The target is MntR, a transcriptional regulator from Pirellulaceae, and the binder is an 86-residue minibinder. The site is largely helical, with a short loop.

Target sequence: MRKPSTRSSPTKNQHESVRKDHAIETAQDYVEAIDDLIAEKGECRLVEIARRFAVSHVTANRTVARLKRDGFVQSEPYGPISLTASGRRMAIESRRRHEIVLRFLKTLGVREETAVLDAEGMEHHVSEETLQAMERYVQRETETAEETNSSGKNPVAVNTKPRRRG

Starting binder: GREEKRRAIEEALRLLDEAEGLPPEERKRVAERIYRMLRPVLLKAFELMAAAKQYGLMAGDPDDPEAARAQARIVRRILEENLRSL

Predicted complex (target, then binder):
Amino acid sequence: MRKPSTRSSPTKNQHESVRKDHAIETAQDYVEAIDDLIAEKGECRLVEIARRFAVSHVTANRTVARLKRDGFVQSEPYGPISLTASGRRMAIESRRRHEIVLRFLKTLGVREETAVLDAEGMEHHVSEETLQAMERYVQRETETAEETNSSGKNPVAVNTKPRRRG
Amino acid sequence: GREEKRRAIEEALRLLDEAEGLPPEERKRVAERIYRMLRPVLLKAFELMAAAKQYGLMAGDPDDPEAARAQARIVRRILEENLRSL
């Protein structure tokens, strides 16, 4: 039996991918914040999460409960919230993505305050391919700046010096 | 300046009202537009930026419209506070 070639539209798959990315973004934001709160205050409680995200206690509780079911977060009854090994790995990865995007934006000449805000808005929405391209761009610009500073160029001089191009 | 910030806040409040009656997908688009519009004019409004980001993330969830409504109220409160301080 033949099926129509449009059974799974690219538009529908694109919308479902966007929804999955937003769920991942929430998880990444929460595990990073829990990691930060533990480092800053020695422990993480639900009220601090709600305050940090400017959400209701009910909303924070539902999100944390989901993260516990998904294996990223753990807590004892009436106790503080902590990360599992998987949650910690996710927090580390989220922080890595933030730093890559932040460095890229600063290399473009975006001032620090703006770059921090834009990086937080972007870091969950770029593919690993794009992040790697950002890293390569930053590396090339750093090497180009070093080459320009250490090896002058005389574009109109006829007295030639040996030059090597890498 | 102050007048550009006032216009952004007033427009954001209007969009919050309009989003309340929208289906989840359209509500999410409006929520994301609110966030993008406020960001350049509220650089030091950390609480507002956090609240608006969370609204954008949850506004499209068809399974939890109550969370979206609660978050919209939080964003509205903060917007109104910012408007009064202008």

The site includes target H22, the acidic E25, D29 and D118, and the stretch from F53 to S56. All structures and effects here come from computation, not experiment. Each mutant is made from, and compared with, the best design so far, called the incumbent.

Problem: Binder K28, in helix 2, hydrogen-bonds to target H22 and rests against it. What does K28->F do?

Solution: Predicted affinity is essentially unchanged, so the incumbent stays. F28 lies against target V18 and H22, and binder E25 now meets target H15. Added packing may offset the lost hydrogen bond.

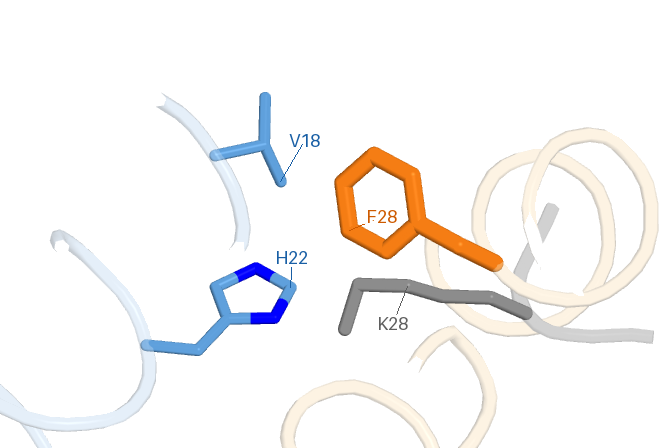
K28->F beside target V18 and H22, with the old side chain gray, the new one orange and target residues blue. The close-ups each come from a single predicted structure, whose polar contacts are dashed; a bond that most other predictions lack is treated as absent in the text.

Problem: Binder E25, in helix 2, has no steady target contact. Binder Q71, in helix 4, hydrogen-bonds to the backbone of target A54 and touches V55. What follows from E25->G with Q71->A?

Solution: Predicted affinity decreases, and the mutant cannot be placed reliably on the target. Alanine cannot make the hydrogen bond and glycine may loosen helix 2, but their effects cannot be separated.

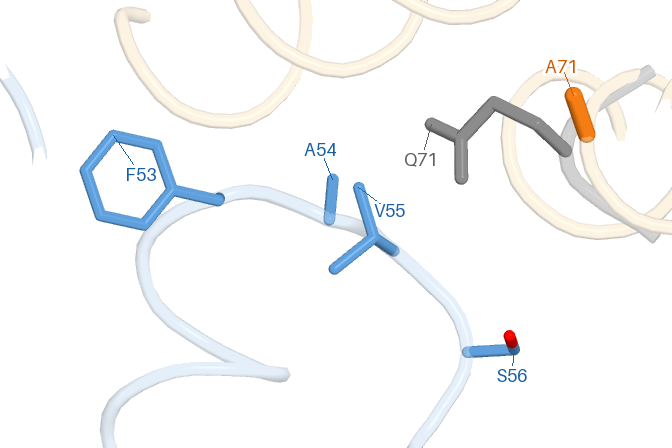
Q71->A near target F53, A54, V55 and S56.

Problem: Binder D64, in a loop, forms a salt bridge with target R62. How does D64->Y fare?

Solution: There is little change in predicted affinity, and the incumbent remains. Y64 makes no lasting target contact, suggesting that this salt bridge is dispensable.

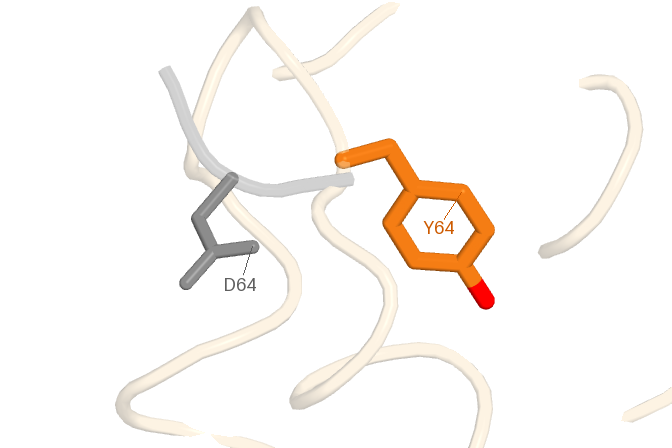
D64->Y, with the old binder overlaid on the new pose and no target residue close enough to draw.

Problem: Binder Q71 contacts target A54 and V55. What happens with Q71->R alone?

Solution: The substitution decreases predicted affinity and leaves the binding pose uncertain. Arginine can donate hydrogen bonds, but is probably too long for a spot that suits glutamine.

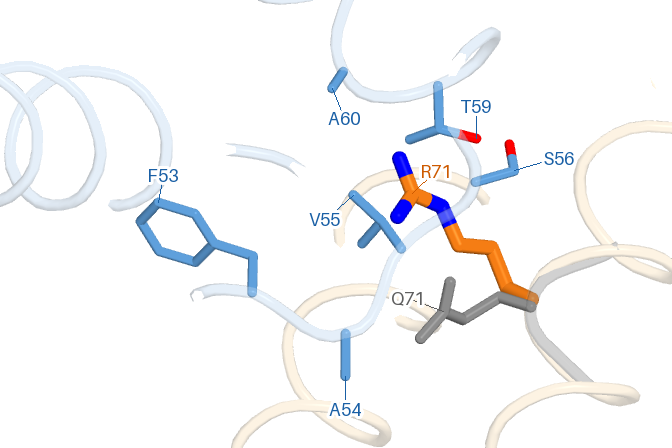
Q71->R overlaid on the earlier pose, near target F53 to S56, T59 and A60.

Problem: Binder M58, in helix 3, only grazes target T59. What is the effect of M58->S?

Solution: Predicted affinity decreases, and no dependable pose emerges. So faint a contact hardly explains this; methionine may support the binder's own packing.

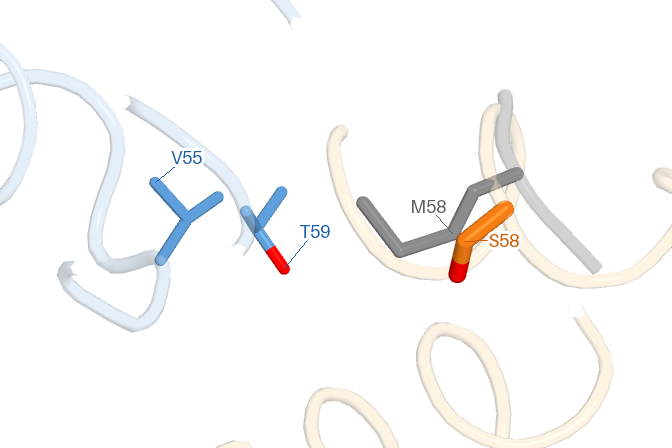
M58->S overlaid on the earlier pose, near target V55 and T59.

Problem: Binder A51, in helix 3, lightly brushes target F53 and A54. What does A51->E do?

Solution: A decrease in predicted affinity follows, with the mutant's placement unresolved. A larger, charged side chain probably fits poorly beside these nonpolar residues.

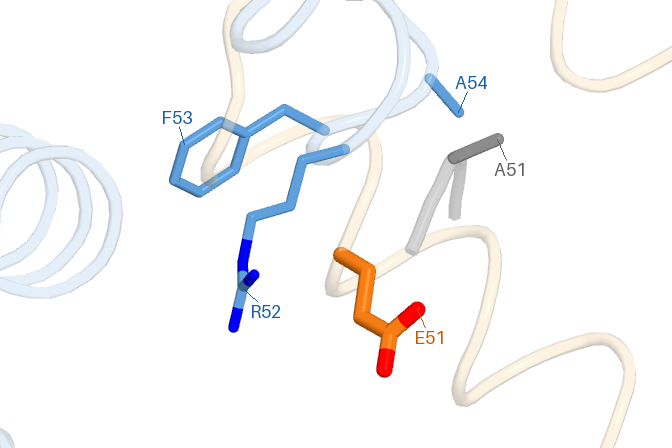
A51->E overlaid on the earlier pose, near target R52, F53 and A54.

Problem: Binder G56, in helix 3, has no steady target contact. How does G56->V fare?

Solution: Predicted affinity increases, making this mutant the incumbent. V56 has no steady contact either, so contacts do not explain the gain. Replacing flexible glycine may firm up the helix.

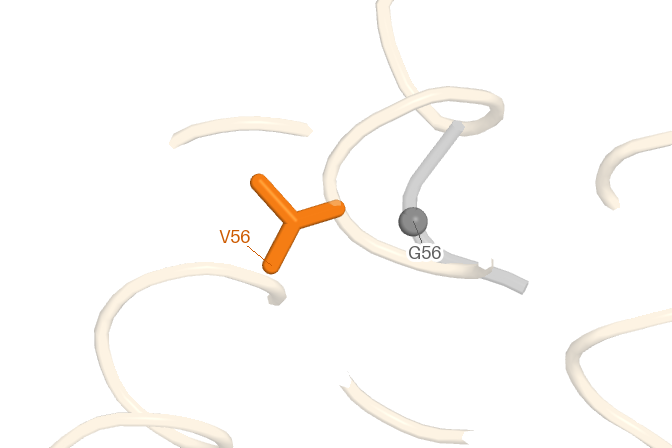
G56->V, with no target residue close enough to draw.

Problem: Binder I74, in helix 4, sits against target V55 and S56. What comes of I74->L?

Solution: Predicted affinity decreases sharply, and the pose becomes uncertain. Leucine is just as large but branches farther from the backbone, so shape probably matters here.

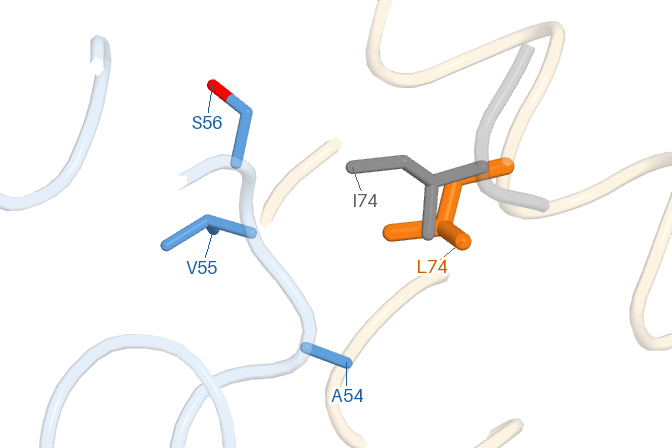
I74->L near target A54, V55 and S56.

Problem: Binder E47, in helix 3, makes marginal contact with target A54. What does E47->M do?

Solution: Predicted affinity decreases, although M47 settles against A54. That contact does not account for the result; perhaps the lost negative charge suited nearby target arginines.

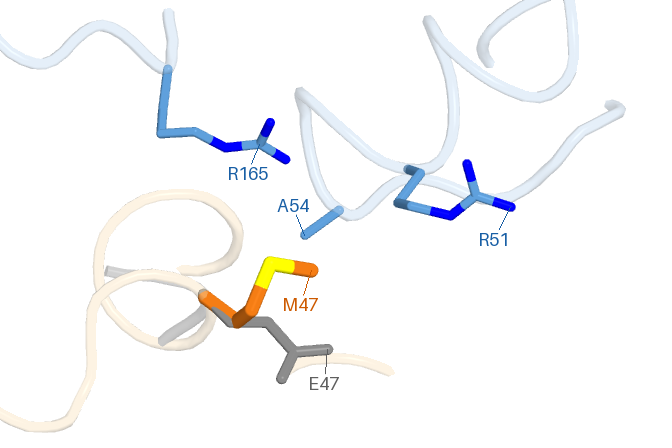
E47->M near target R51, A54 and R165.

Problem: Binder K53, in helix 3, forms salt bridges with target E25 and D29. What follows from K53->A?

Solution: The decrease in predicted affinity is large, and no reliable pose is found. Alanine has neither the reach nor the charge to pair with these acids, which probably anchor the binder.

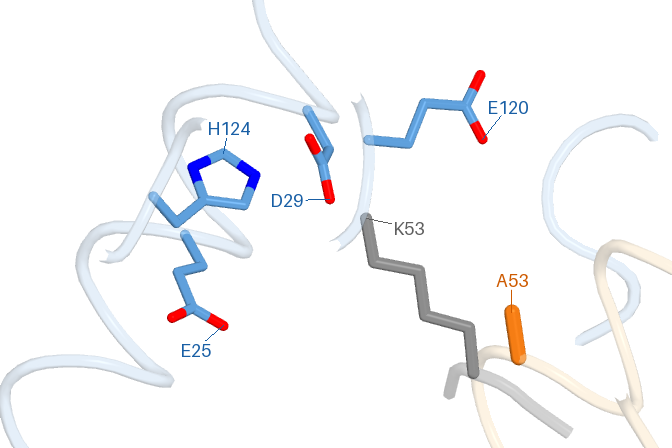
K53->A near target E25, D29, E120 and H124.

Problem: Binder R29, in helix 2, lacks a steady target contact, while binder K53 pairs with target E25 and D29. How does R29->H with K53->D fare?

Solution: Predicted affinity decreases steeply, with no trustworthy placement. Aspartate would face two like charges, a plausible cause given K53->A, though a contribution from R29->H cannot be excluded.

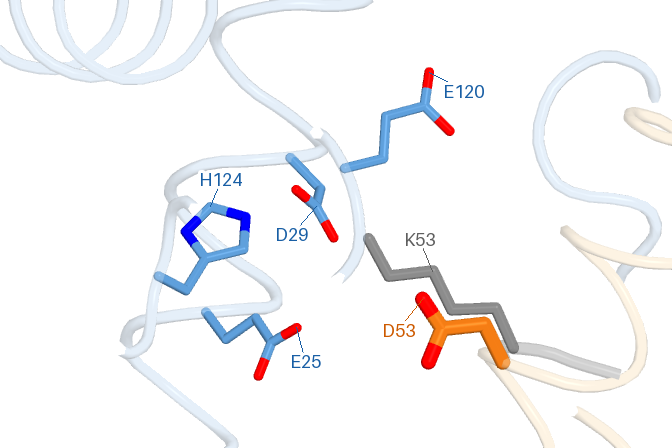
K53->D overlaid on the earlier pose, near target E25, D29, E120 and H124.

Problem: In the incumbent, binder L57 in helix 3 skims target H22, E25 and T26, and binder D64 skims target R62. What do L57->I and D64->E do together?

Solution: Predicted affinity holds about level, and the incumbent stays. I57 rests on H22, while E64 touches R62 and forms a salt bridge with it. Binder M58 gains contact with target V55, but binder A50 loses target F53. These shifts may roughly cancel.

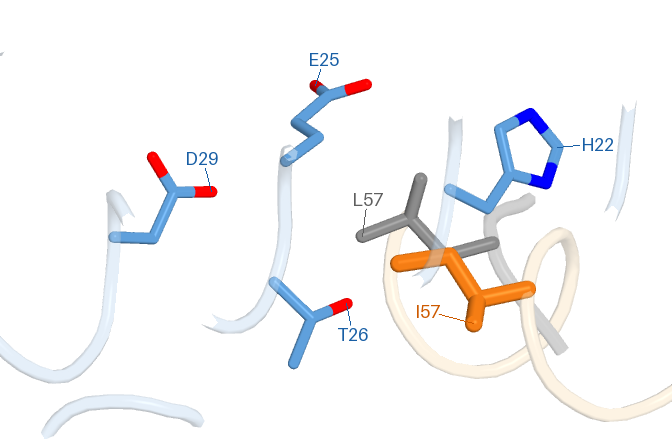
L57->I near target H22, E25, T26 and D29.

Problem: Binder E25 now hydrogen-bonds to target H15, and binder L43, in a loop, grazes target R111, T114 and L117. What comes of E25->V with L43->N?

Solution: The pair increases predicted affinity and is carried forward. N43 hydrogen-bonds to target E113, V25 has no steady contact, and binder K28 loses its hold on target H22. An amide may suit the charged surroundings of position 43 better than leucine, but neither substitution can be credited alone.

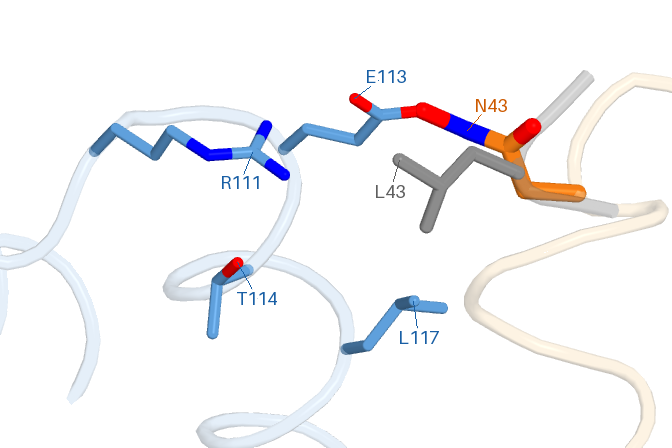
L43->N near target R111, E113, T114 and L117.

Problem: Binder Q54, in helix 3, lies against target F53 and V55. What is the effect of Q54->G?

Solution: A large decrease in predicted affinity results, and the pose is left in doubt. Glycine removes the side chain covering this nonpolar patch and may also weaken the helix.

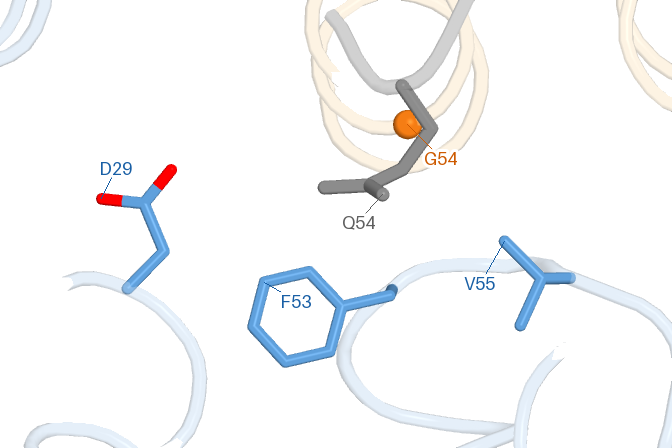
Q54->G near target D29, F53 and V55.

Problem: Binder R39, in helix 2, touches target L117 and forms a salt bridge with D118. How does R39->I fare?

Solution: Predicted affinity decreases. I39 keeps the L117 contact but cannot pair with D118, so the charge is probably what counts.

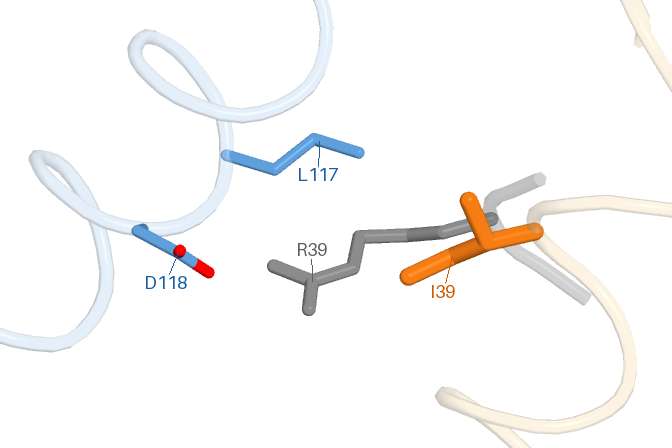
R39->I near target L117 and D118.

Problem: Binder K28 has no steady target contact in the incumbent. What does K28->Q do?

Solution: Predicted affinity increases, and this mutant becomes the incumbent. Q28 rests against target H22, and binder V25 gains contact with target H15 as binder P62 loses it. Restored packing on H22 may help. That would fit K28->F making no difference earlier, when lysine still touched H22.

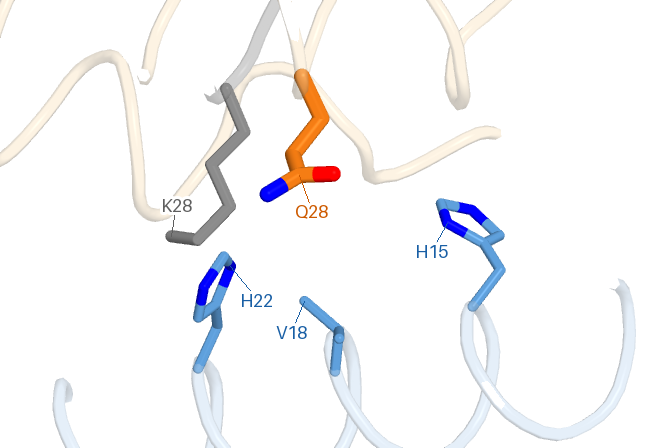
K28->Q near target H15, V18 and H22.

The best design overall carries G56->V, E25->V, L43->N and K28->Q. Its predicted affinity is far higher than the starting binder's, and its interface is modelled with confidence. In that model, the backbone of binder V56 hydrogen-bonds to target H22, while the bond from binder N43 to target E113 is no longer evident.

Final binder: GREEKRRAIEEALRLLDEAEGLPPVERQRVAERIYRMLRPVLNKAFELMAAAKQYVLMAGDPDDPEAARAQARIVRRILEENLRSL

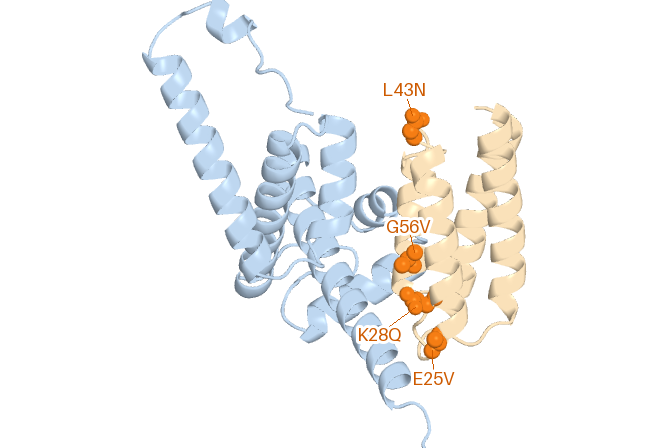
The final complex, with the target pale blue, the binder pale orange and side chains that differ from the start as orange spheres.

The predictions favor positive charges facing the target's acids: lysine at binder position 53 for target E25 and D29, and arginine at 39 for target D118. Along target F53 to S56, they favor closely fitted side chains, namely binder Q54, Q71 and I74, with a small residue at 51. They also favor glutamine at binder position 28 against target H22, valine over glycine at 56, and V25 and N43 as a pair. Binder position 64 is tolerant.

The predictions argue against removing or reversing the charge at binder position 53, or replacing R39 with isoleucine. They also disfavor glycine at 54, arginine at 71, leucine at 74 and glutamate at 51. Binder E47 and M58 are best retained, however slight their target contacts appear.